The target is a RES domain-containing protein from Bacteroidota.

Target sequence: MDVFRISNCKFIDDLSGTGAAMYGGRWNSIGVHAVYTAGSGSLAMLESLVHFGGRIVGDYCQLALEIPDGLIQELKEESLPANWRESPPPDQLRYFGDQFISEGKFLALRLPSVLVPKEYNFLINPKHPDLNRLRVLVKSKIKFDDRLMKKGE

Starting binder: MNFTEKEKEILRKLKEEFLKKWYPDKEADDVSNEEFFEMLYEYSGPPDEKPDEEIKKSLRELIEVAQQ

Predicted complex (target, then binder):
């Protein structure tokens, strides 16, 4: 399974999950290390645009990773609270990622995207013993097209 | 966003770990809240799924908590 991460190029090789631990995220509590990735390059760009808003600063890179099959746990959308798509997300969602990390059974958790129905993001456990089975496919510089960003504001 | 005392302690530890890894010549007490906010913004951006202004408030609160 190919997954995609976009970040400032300075940090693109960092799979420690420290950034997610600092703030928590939709799917993890503060202090829980996790690496957020998307199921496609286009979804990764969209997630990044929403995440950074109108503030894309510096050089951005894309990392494409291969997750071996059989190491992915799937979270069924039917198991989520009815308001899981809200922004800000209900705090309850953090416990799904926290439990996945704490259990340590799978390398990645497949999660539904709030932005694109029937597309998925993948939460990687940076402390999983099989982390070294992630294969880097591509690392490249990217640019966000100016038409994707609101000018003059 | 409200933070428990446990969350505040975790945030202080994260600031120390972050600076140790990426800015090893800097001490946590020598980095202003605003400077640390810019470092974090470059590192991972704000928390997912929030309007920019709300995200900025959350980051400022987290930084202030981490430095207390």
């Amino acid at each position: 399974m190919d997954v995609f991460r976009i970040s400032n190029c300075k940090f693109i090789d960092d799979l420690s999950g420290t950034g997610a631990a600092m703030y928590g995220g939709r799917w993890n509590s503060i202090g829980v290390h996790a690496v957020y990735t998307a199921g496609s390059g286009s979804l990764a760009m969209l997630e990044s645009l929403v995440h950074f808003g109108g503030r894309i600063v510096g050089d951005y890179c894309q990392l494409a990773l291969e997750i071996p099959d059989g190491l992915i746990q799937e979270l069924k959308e039917e198991s989520l609270p009815a308001n899981w798509r809200e922004s800000p997300p209900p705090d309850q969602l953090r416990y799904f990622g926290d439990q996945f990390i704490s259990e340590g059974k799978f390398l990645a958790l497949r999660l539904p995207s709030v932005l694109v129905p029937k597309e998925y993001n993948f939460l990687i456990n940076p402390k999983h013993p099989d982390l070294n089975r992630l294969r880097v496919l591509v690392k490249s510089k990217i640019k966000f097209d100016d038409r994707l960003m609101k000018k003059g504001e | 966003m409200n933070f428990t005392e446990k969350e505040k302690e975790i945030l202080r530890k994260l600031k120390e770990e972050f600076l140790k890894k990426w800015y090893p010549d800097k001490e946590a007490d020598d980095v202003s809240n605003e400077e640390f906010f810019e470092m974090l913004y470059e590192y991972s951006g704000p928390p997912d799924e929030k309007p920019d202004e709300e995200i900025k408030k959350s980051l400022r609160e987290l930084i202030e908590v981490a430095q207390q």

Every structure and binding effect described here is computed, and none has been measured.

## Positions 10 and 52

What happens when the binder takes Ile10 to Glu and Asp52 to Leu?

Prediction: The pair is predicted to impair binding, so the starting design remains the incumbent, the best so far. Ile10, in the first helix, only grazes target Ile30 and Gly31, and Asp52, in the third, has no stable contact. The variant cannot be placed reliably, and these sparse contacts do not explain why.

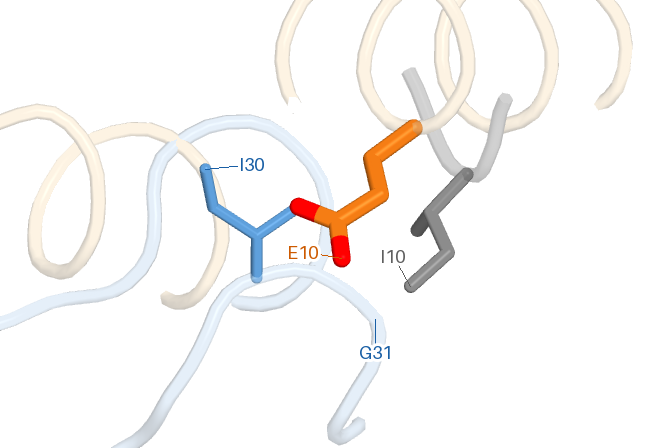
Ile10 to Glu on the earlier pose near target Ile30 and Gly31, with the old side chain gray, the new one orange and target residues blue. Each close-up shows one of several predicted models, with close polar atoms joined by dashes; only those that persist from model to model count as bonds in the text.

## Positions 3 and 17

How do Phe3 to Met and Glu17 to Ala fare?

Prediction: They are predicted to be tolerated, and the incumbent stays. Loop position 3 loses target Ile30, while position 17 has no lasting contact either way. The pose shifts, costing binder Leu11 and Leu14 contacts but bringing binder Trp22 and Tyr23 against target Lys10, which may compensate.

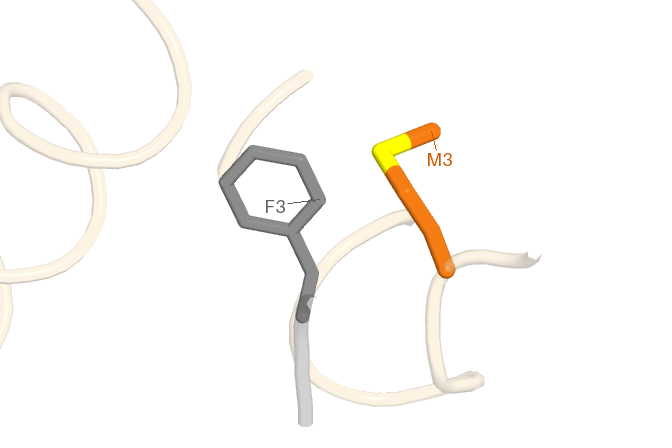
Phe3 to Met, with the old binder laid onto the new pose and no target residue near enough to draw.

## Positions 11 and 43

What do Leu11 to Val and Tyr43 to His do?

Prediction: The variant is computed to be neutral and is not kept. Val11 retains target Met22 but lets go of Ile30. In the second helix, His43 covers less surface than tyrosine, yet still touches target Phe11 and hydrogen-bonds to Asp14, perhaps the essential jobs here.

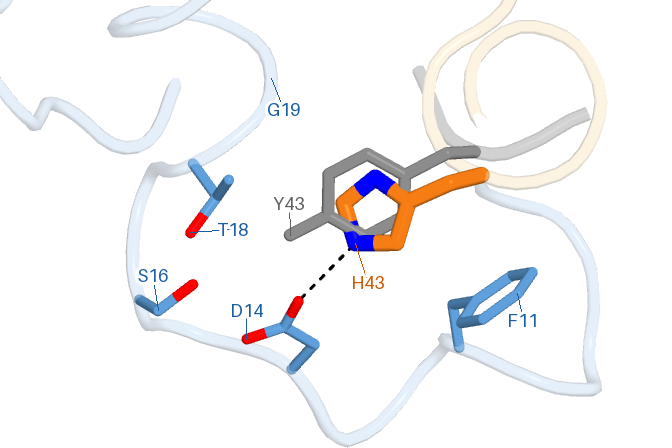
Tyr43 to His beside target Phe11, Asp14, Thr18 and Gly19.

## Positions 42 and 43

What about Glu42 to Trp with Tyr43 to Ile?

Prediction: This combination is computed to be unfavorable and is dropped. Glu42 only brushes target Asn8 and Phe11, whereas Tyr43 nestles against target Phe11, Asp14, Thr18 and Gly19. No dependable pose emerges, but isoleucine cannot supply the hydrogen bond to Asp14, a plausible cost.

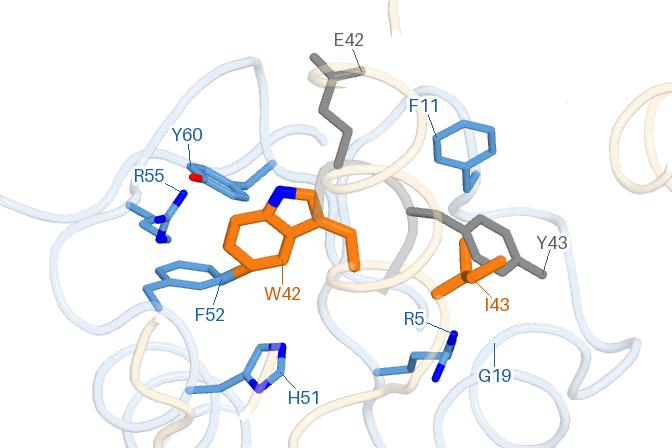
Tyr43 to Ile and Glu42 to Trp, with target residues including Phe11, Gly19 and His51.

## Positions 18 and 42

How does the binder respond to Phe18 to Met and Glu42 to Met?

Prediction: The substitutions are predicted to diminish binding, so neither stays. Phe18 rests its ring on target Met22 from the first helix, and a flexible methionine may replace it poorly. The new pose is uncertain, though, and Glu42 could also matter.

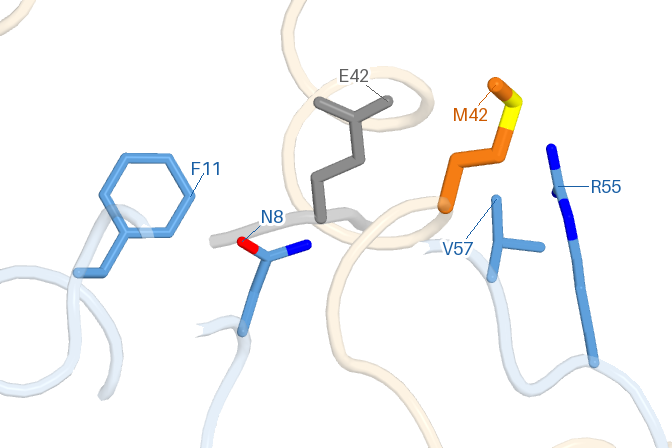
Glu42 to Met on the earlier pose, near target Asn8, Phe11, Arg55 and Val57.

## Positions 40 and 52

What follows from Leu40 to Glu and Asp52 to Met?

Prediction: The pair is predicted to be tolerated, without displacing the incumbent. Leu40, in the second helix, lies against target Met22 and Tyr23. Glutamate gives up the methionine but hydrogen-bonds to the tyrosine, possibly an even trade. Position 52 still makes no steady contact.

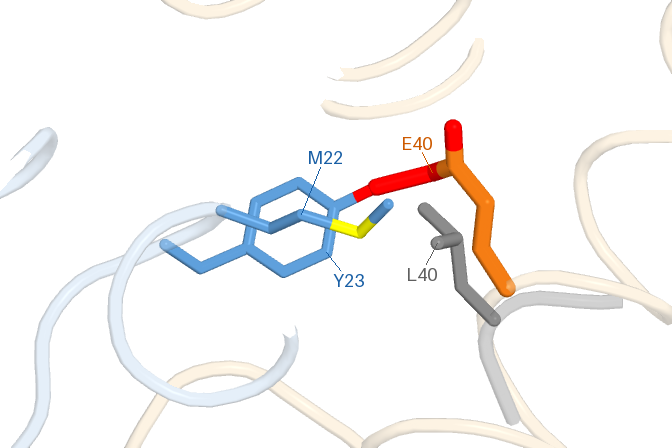
Leu40 to Glu beside target Met22 and Tyr23.

## Positions 48 and 49

What is the effect of Asp48 to Glu and Glu49 to Arg?

Prediction: They are predicted to improve binding, and this variant becomes the incumbent. Both sit in the loop after the second helix. Position 48 still only skims target His51, but Arg49 settles against target Pro88 and Pro89. That packing by its long side chain may outweigh the nearby like charge of target Arg94.

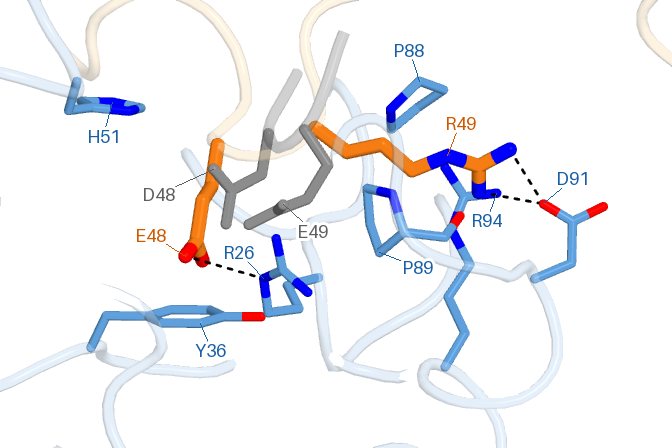
Glu49 to Arg and Asp48 to Glu, with the old binder laid onto the new pose, near target His51, Pro88, Pro89 and Arg94.

## Positions 42 and 43 again

Where do Glu42 to Ile and Tyr43 to Ala lead?

Prediction: The variant is predicted to be severely damaging and is discarded. In the incumbent, Glu42 lies against target Asn8 and Phe11, and Tyr43 still bonds to target Asp14. Alanine has neither ring nor hydroxyl, which may be why no convincing pose forms.

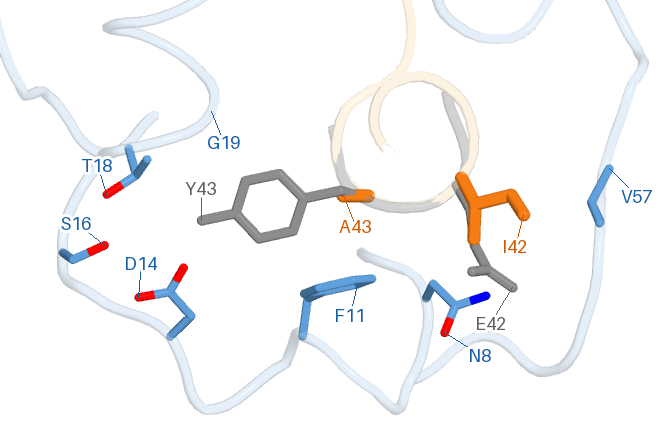
Tyr43 to Ala and Glu42 to Ile near target Asn8, Phe11, Asp14 and Thr18.

## Positions 11 and 41

Do Leu11 to Asn and Tyr41 to Met change anything?

Prediction: Computed binding is about the same, and the incumbent holds. Asn11 trades packing on target Met22 and Ile30 for a hydrogen bond to the Met22 backbone and contact with target Tyr23. Met41 keeps target Arg55 but loses its predecessor's packing and hydrogen bond at target Phe52. Gains and losses appear to cancel.

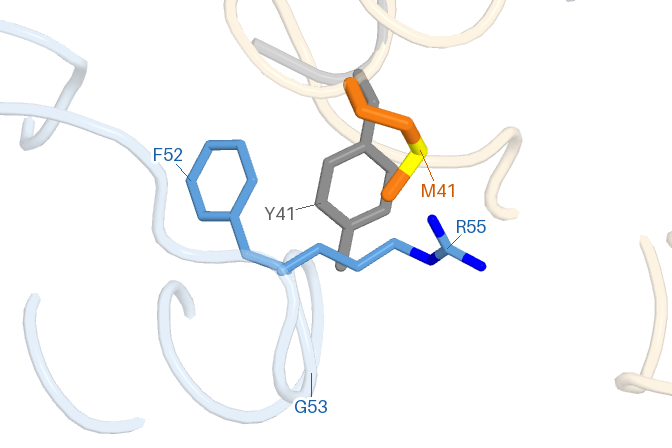
Tyr41 to Met beside target Phe52, Gly53 and Arg55.

## Positions 22 and 45

What comes of Trp22 to Tyr and Gly45 to His?

Prediction: Together they are computed to be strongly unfavorable and are not adopted. Trp22, in the first helix, covers target Phe11 and Asp14, while loop residue Gly45 hardly meets the target. A smaller ring might cover less, and histidine might crowd the loop, but there is no reliable pose to check.

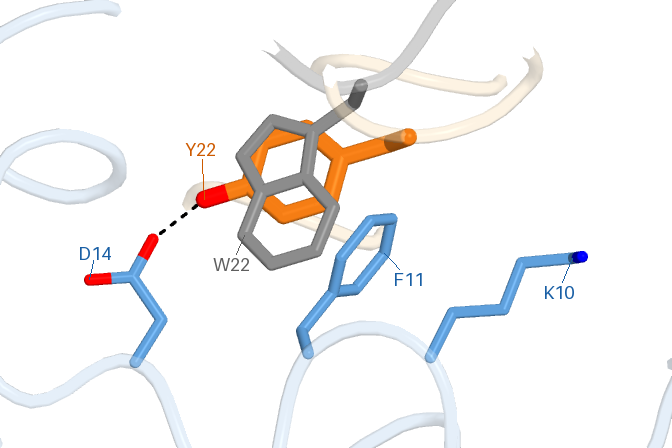
Trp22 to Tyr beside target Lys10, Phe11 and Asp14.

## Positions 18 and 50

How about Phe18 to Gln and Lys50 to Glu?

Prediction: This variant is predicted to impair binding and is set aside, its pose unresolved. Lys50 only grazes target Pro88, while Phe18 meets target Met22. Both replacements of Phe18 accompany a decline, suggesting that its ring is useful, although neither is tested alone.

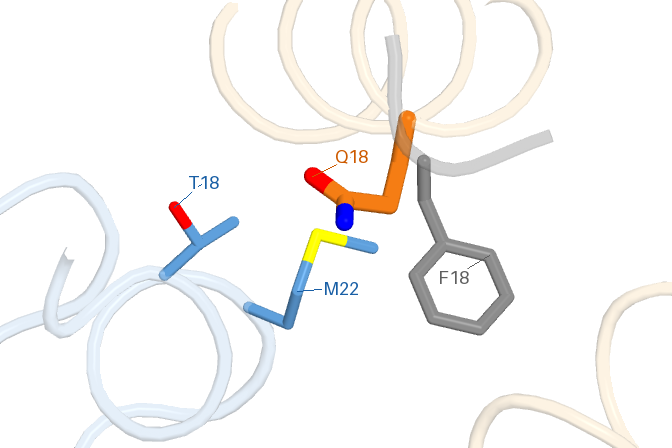
Phe18 to Gln near target Thr18 and Met22.

## Positions 45 and 49

What if the loop takes Gly45 to Met and Arg49 to Tyr?

Prediction: The change is predicted to be damaging, leaving the incumbent in place. It removes the arginine lying on target Pro88 and Pro89 and again adds bulk where glycine sits near target Tyr23, His51 and Phe52. Either could explain the lack of a trustworthy pose.

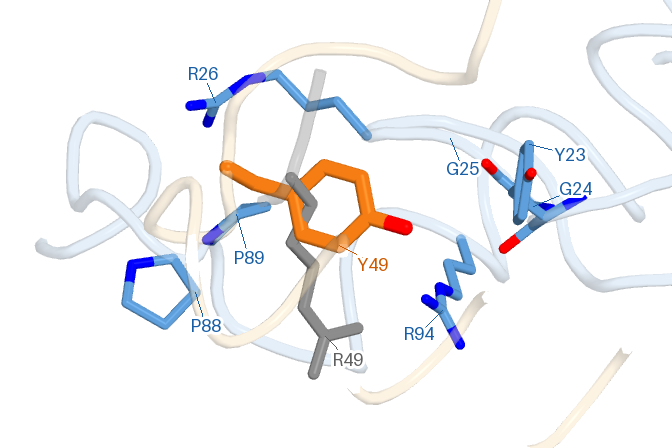
Arg49 to Tyr on the earlier pose, near target Arg26, Pro88, Pro89 and Arg94.

## Positions 44 and 47

What do Ser44 to Asp and Pro47 to Ala bring?

Prediction: They are predicted to boost binding greatly, giving a new incumbent. Asp44, ending the second helix, keeps target Gly19, adds Ala20 and Tyr23, and hydrogen-bonds to the Ala20 backbone, a natural role for a carboxylate. Ala47 stays on target Tyr23 and gains a backbone hydrogen bond to His51, perhaps because alanine has the amide hydrogen that proline lacks. The pose shifts too: binder Trp22 reaches target Lys10, while binder Phe3 and Leu11 leave target Ile30. Neither substitution can take sole credit.

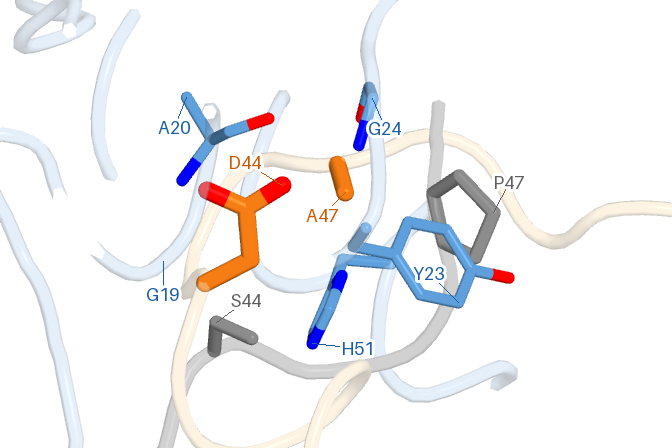
Ser44 to Asp and Pro47 to Ala among target Gly19, Ala20, Tyr23 and His51.

## Positions 40 and 46

How do Leu40 to Val and Pro46 to Ser compare with the incumbent?

Prediction: The pair is predicted to be advantageous and is carried forward. Val40 preserves contact with target Met22 and Tyr23. Where proline scarcely reaches the target, Ser46 hydrogen-bonds to target Arg5 and sits against Tyr36, so a small polar residue may suit this spot. Binder Phe18 and Phe36 also gain contact with target Met22.

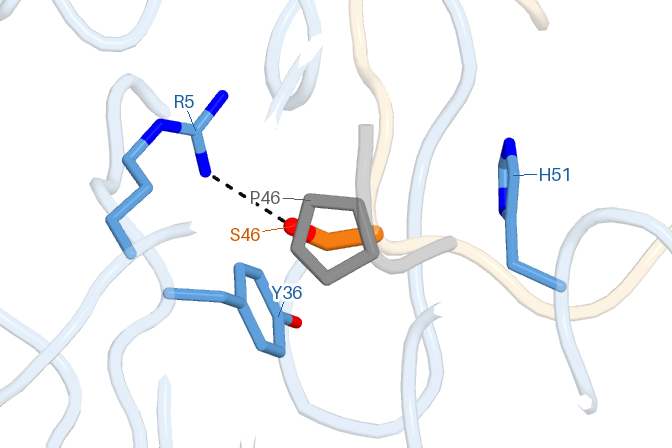
Pro46 to Ser beside target Arg5, Tyr36 and His51.

## Positions 44 and 61

What happens with Asp44 to Leu and Glu61 to Ser?

Prediction: They are predicted to diminish binding sharply, and the incumbent stands. Leucine's side chain cannot bond to the backbone of target Ala20. In the third helix, serine cannot reproduce Glu61's salt bridge to target Arg94. With the pose uncertain, either loss could be responsible.

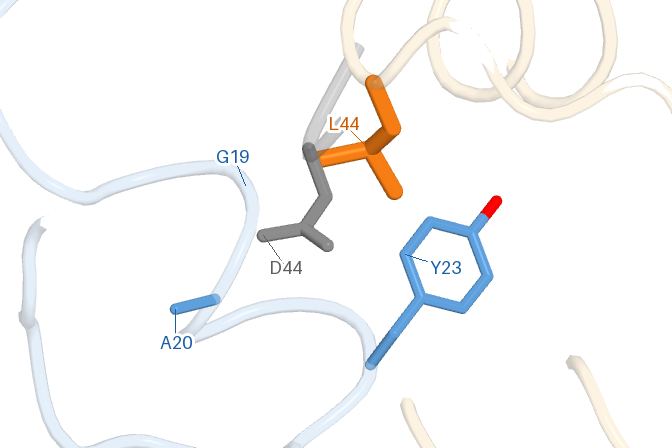
Asp44 to Leu near target Gly19, Ala20 and Tyr23.

## Positions 43 and 50

How do Tyr43 to Trp and Lys50 to Met play out?

Prediction: The variant is computed to be highly unfavorable and is rejected, with no clear pose. Lys50 now hydrogen-bonds to target Tyr23 through both backbone and side chain, and methionine lacks its amine. Tryptophan may also be too bulky to reproduce Tyr43's bond to target Asp14.

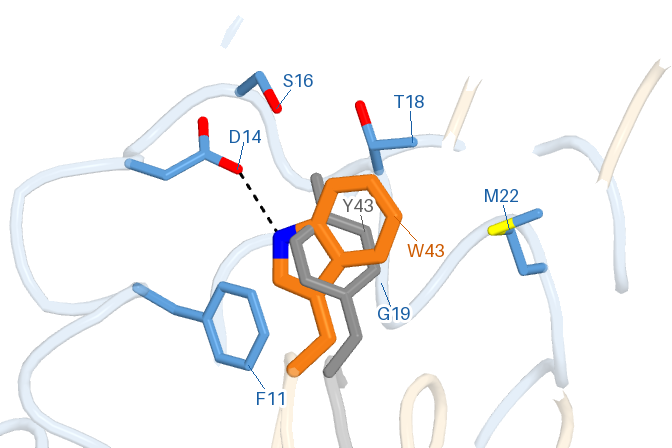
Tyr43 to Trp among target Phe11, Asp14, Thr18 and Met22.

## Positions 43 and 47

What results from Tyr43 to Phe and Ala47 to His?

Prediction: The pair is predicted to impair binding severely and is not retained. Phe43 keeps target Phe11, Thr18 and Gly19 but loses Met22 and the Asp14 hydrogen bond. His47 adds target Ala20 and Tyr36, while binder Asp44 loses its bond to Ala20. The missing hydroxyl fits the pattern at position 43, though crowding by histidine may contribute.

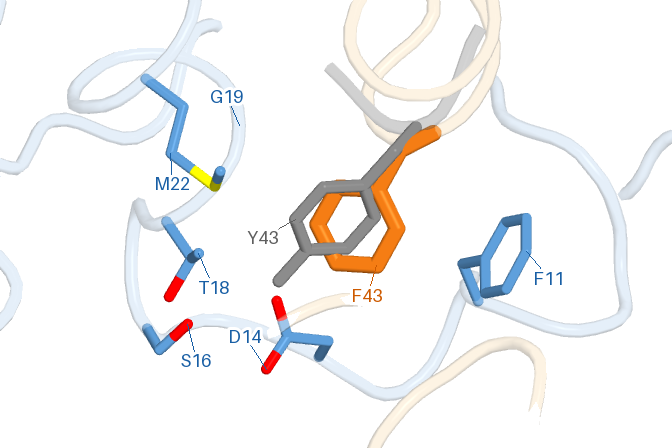
Tyr43 to Phe among target Phe11, Asp14, Gly19 and Met22.

## Positions 49 and 61

What about Arg49 to Tyr alongside Glu61 to Phe?

Prediction: This is predicted to be very damaging, so the incumbent remains. Arg49 now merely brushes target Tyr23, whereas Glu61 touches target Ile30 and pairs with Arg94. The variant has no dependable pose, but a second steep decline without Glu61 hints that its charge matters.

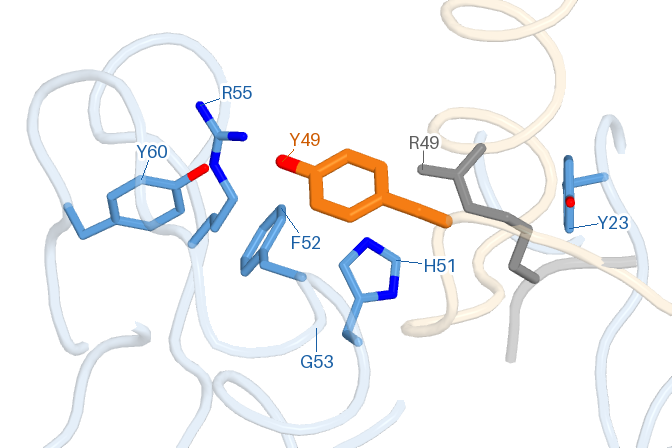
Arg49 to Tyr on the earlier pose, near target Tyr23, His51, Phe52 and Arg55.

## Positions 36 and 42

What is the effect of Phe36 to Val and Glu42 to Ile?

Prediction: They are computed to be strongly unfavorable, and neither is kept. The variant's placement is unclear, but valine may be too short to reach target Met22 as Phe36 does. Glu42 only skims target Phe11, and because it always changes alongside an aromatic residue, its own role is unresolved.

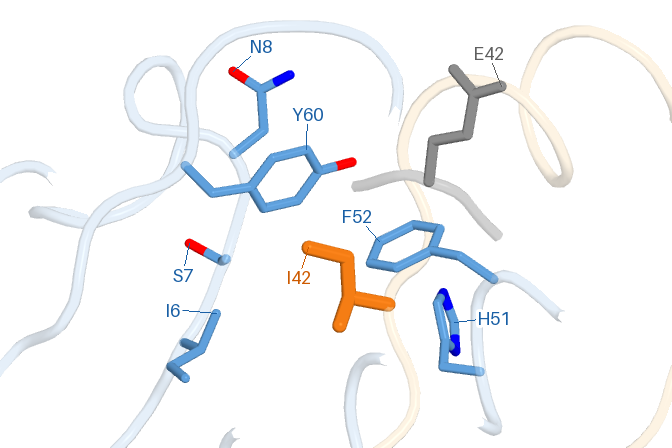
Glu42 to Ile on the earlier pose, near target Ile6, Asn8, His51 and Phe52.

## What the predictions favor

The best design, predicted to bind far better than the start, carries Leu40 to Val, Ser44 to Asp, Pro46 to Ser, Pro47 to Ala, Asp48 to Glu and Glu49 to Arg.

Final binder: MNFTEKEKEILRKLKEEFLKKWYPDKEADDVSNEEFFEMVYEYDGSAERKPDEEIKKSLRELIEVAQQ

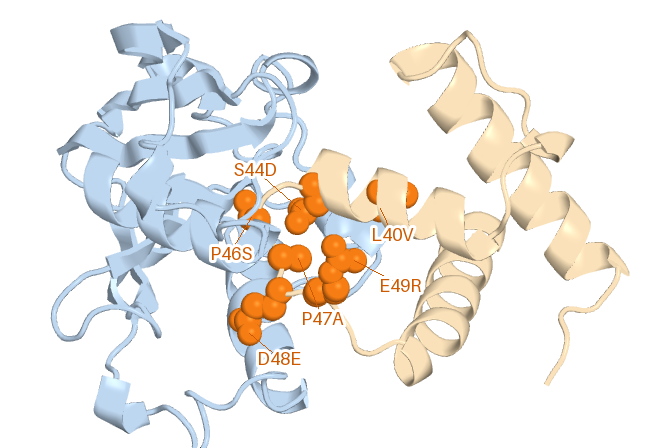
The final complex, with the target pale blue, the binder pale orange and side chains that differ from the start as orange spheres.

Since substitutions come in pairs, preferences at single positions are inferences. The predictions favor hydrophobic cover for target Met22 and Tyr23, supplied by binder Phe18, Phe36, Phe37 and Val40, with binder Trp22 over target Phe11. Binder position 43 appears to need a ring that also hydrogen-bonds to target Asp14: tyrosine serves, and histidine is tolerated.

Around the binder's loop, they favor Asp44 for the backbone of target Ala20, small Ser46 and Ala47 for target Arg5 and His51, and Lys50 for target Tyr23. Acidic binder residues at 48 and 61 pair with target Arg26 and Arg94, respectively.

Binder positions 3, 11, 17, 40 and 41 accept the substitutions tried. The predictions argue against adding bulk at Gly45, replacing the rings at 18, 22 and 36, or giving up the polar contacts at 43, 44, 50 and 61.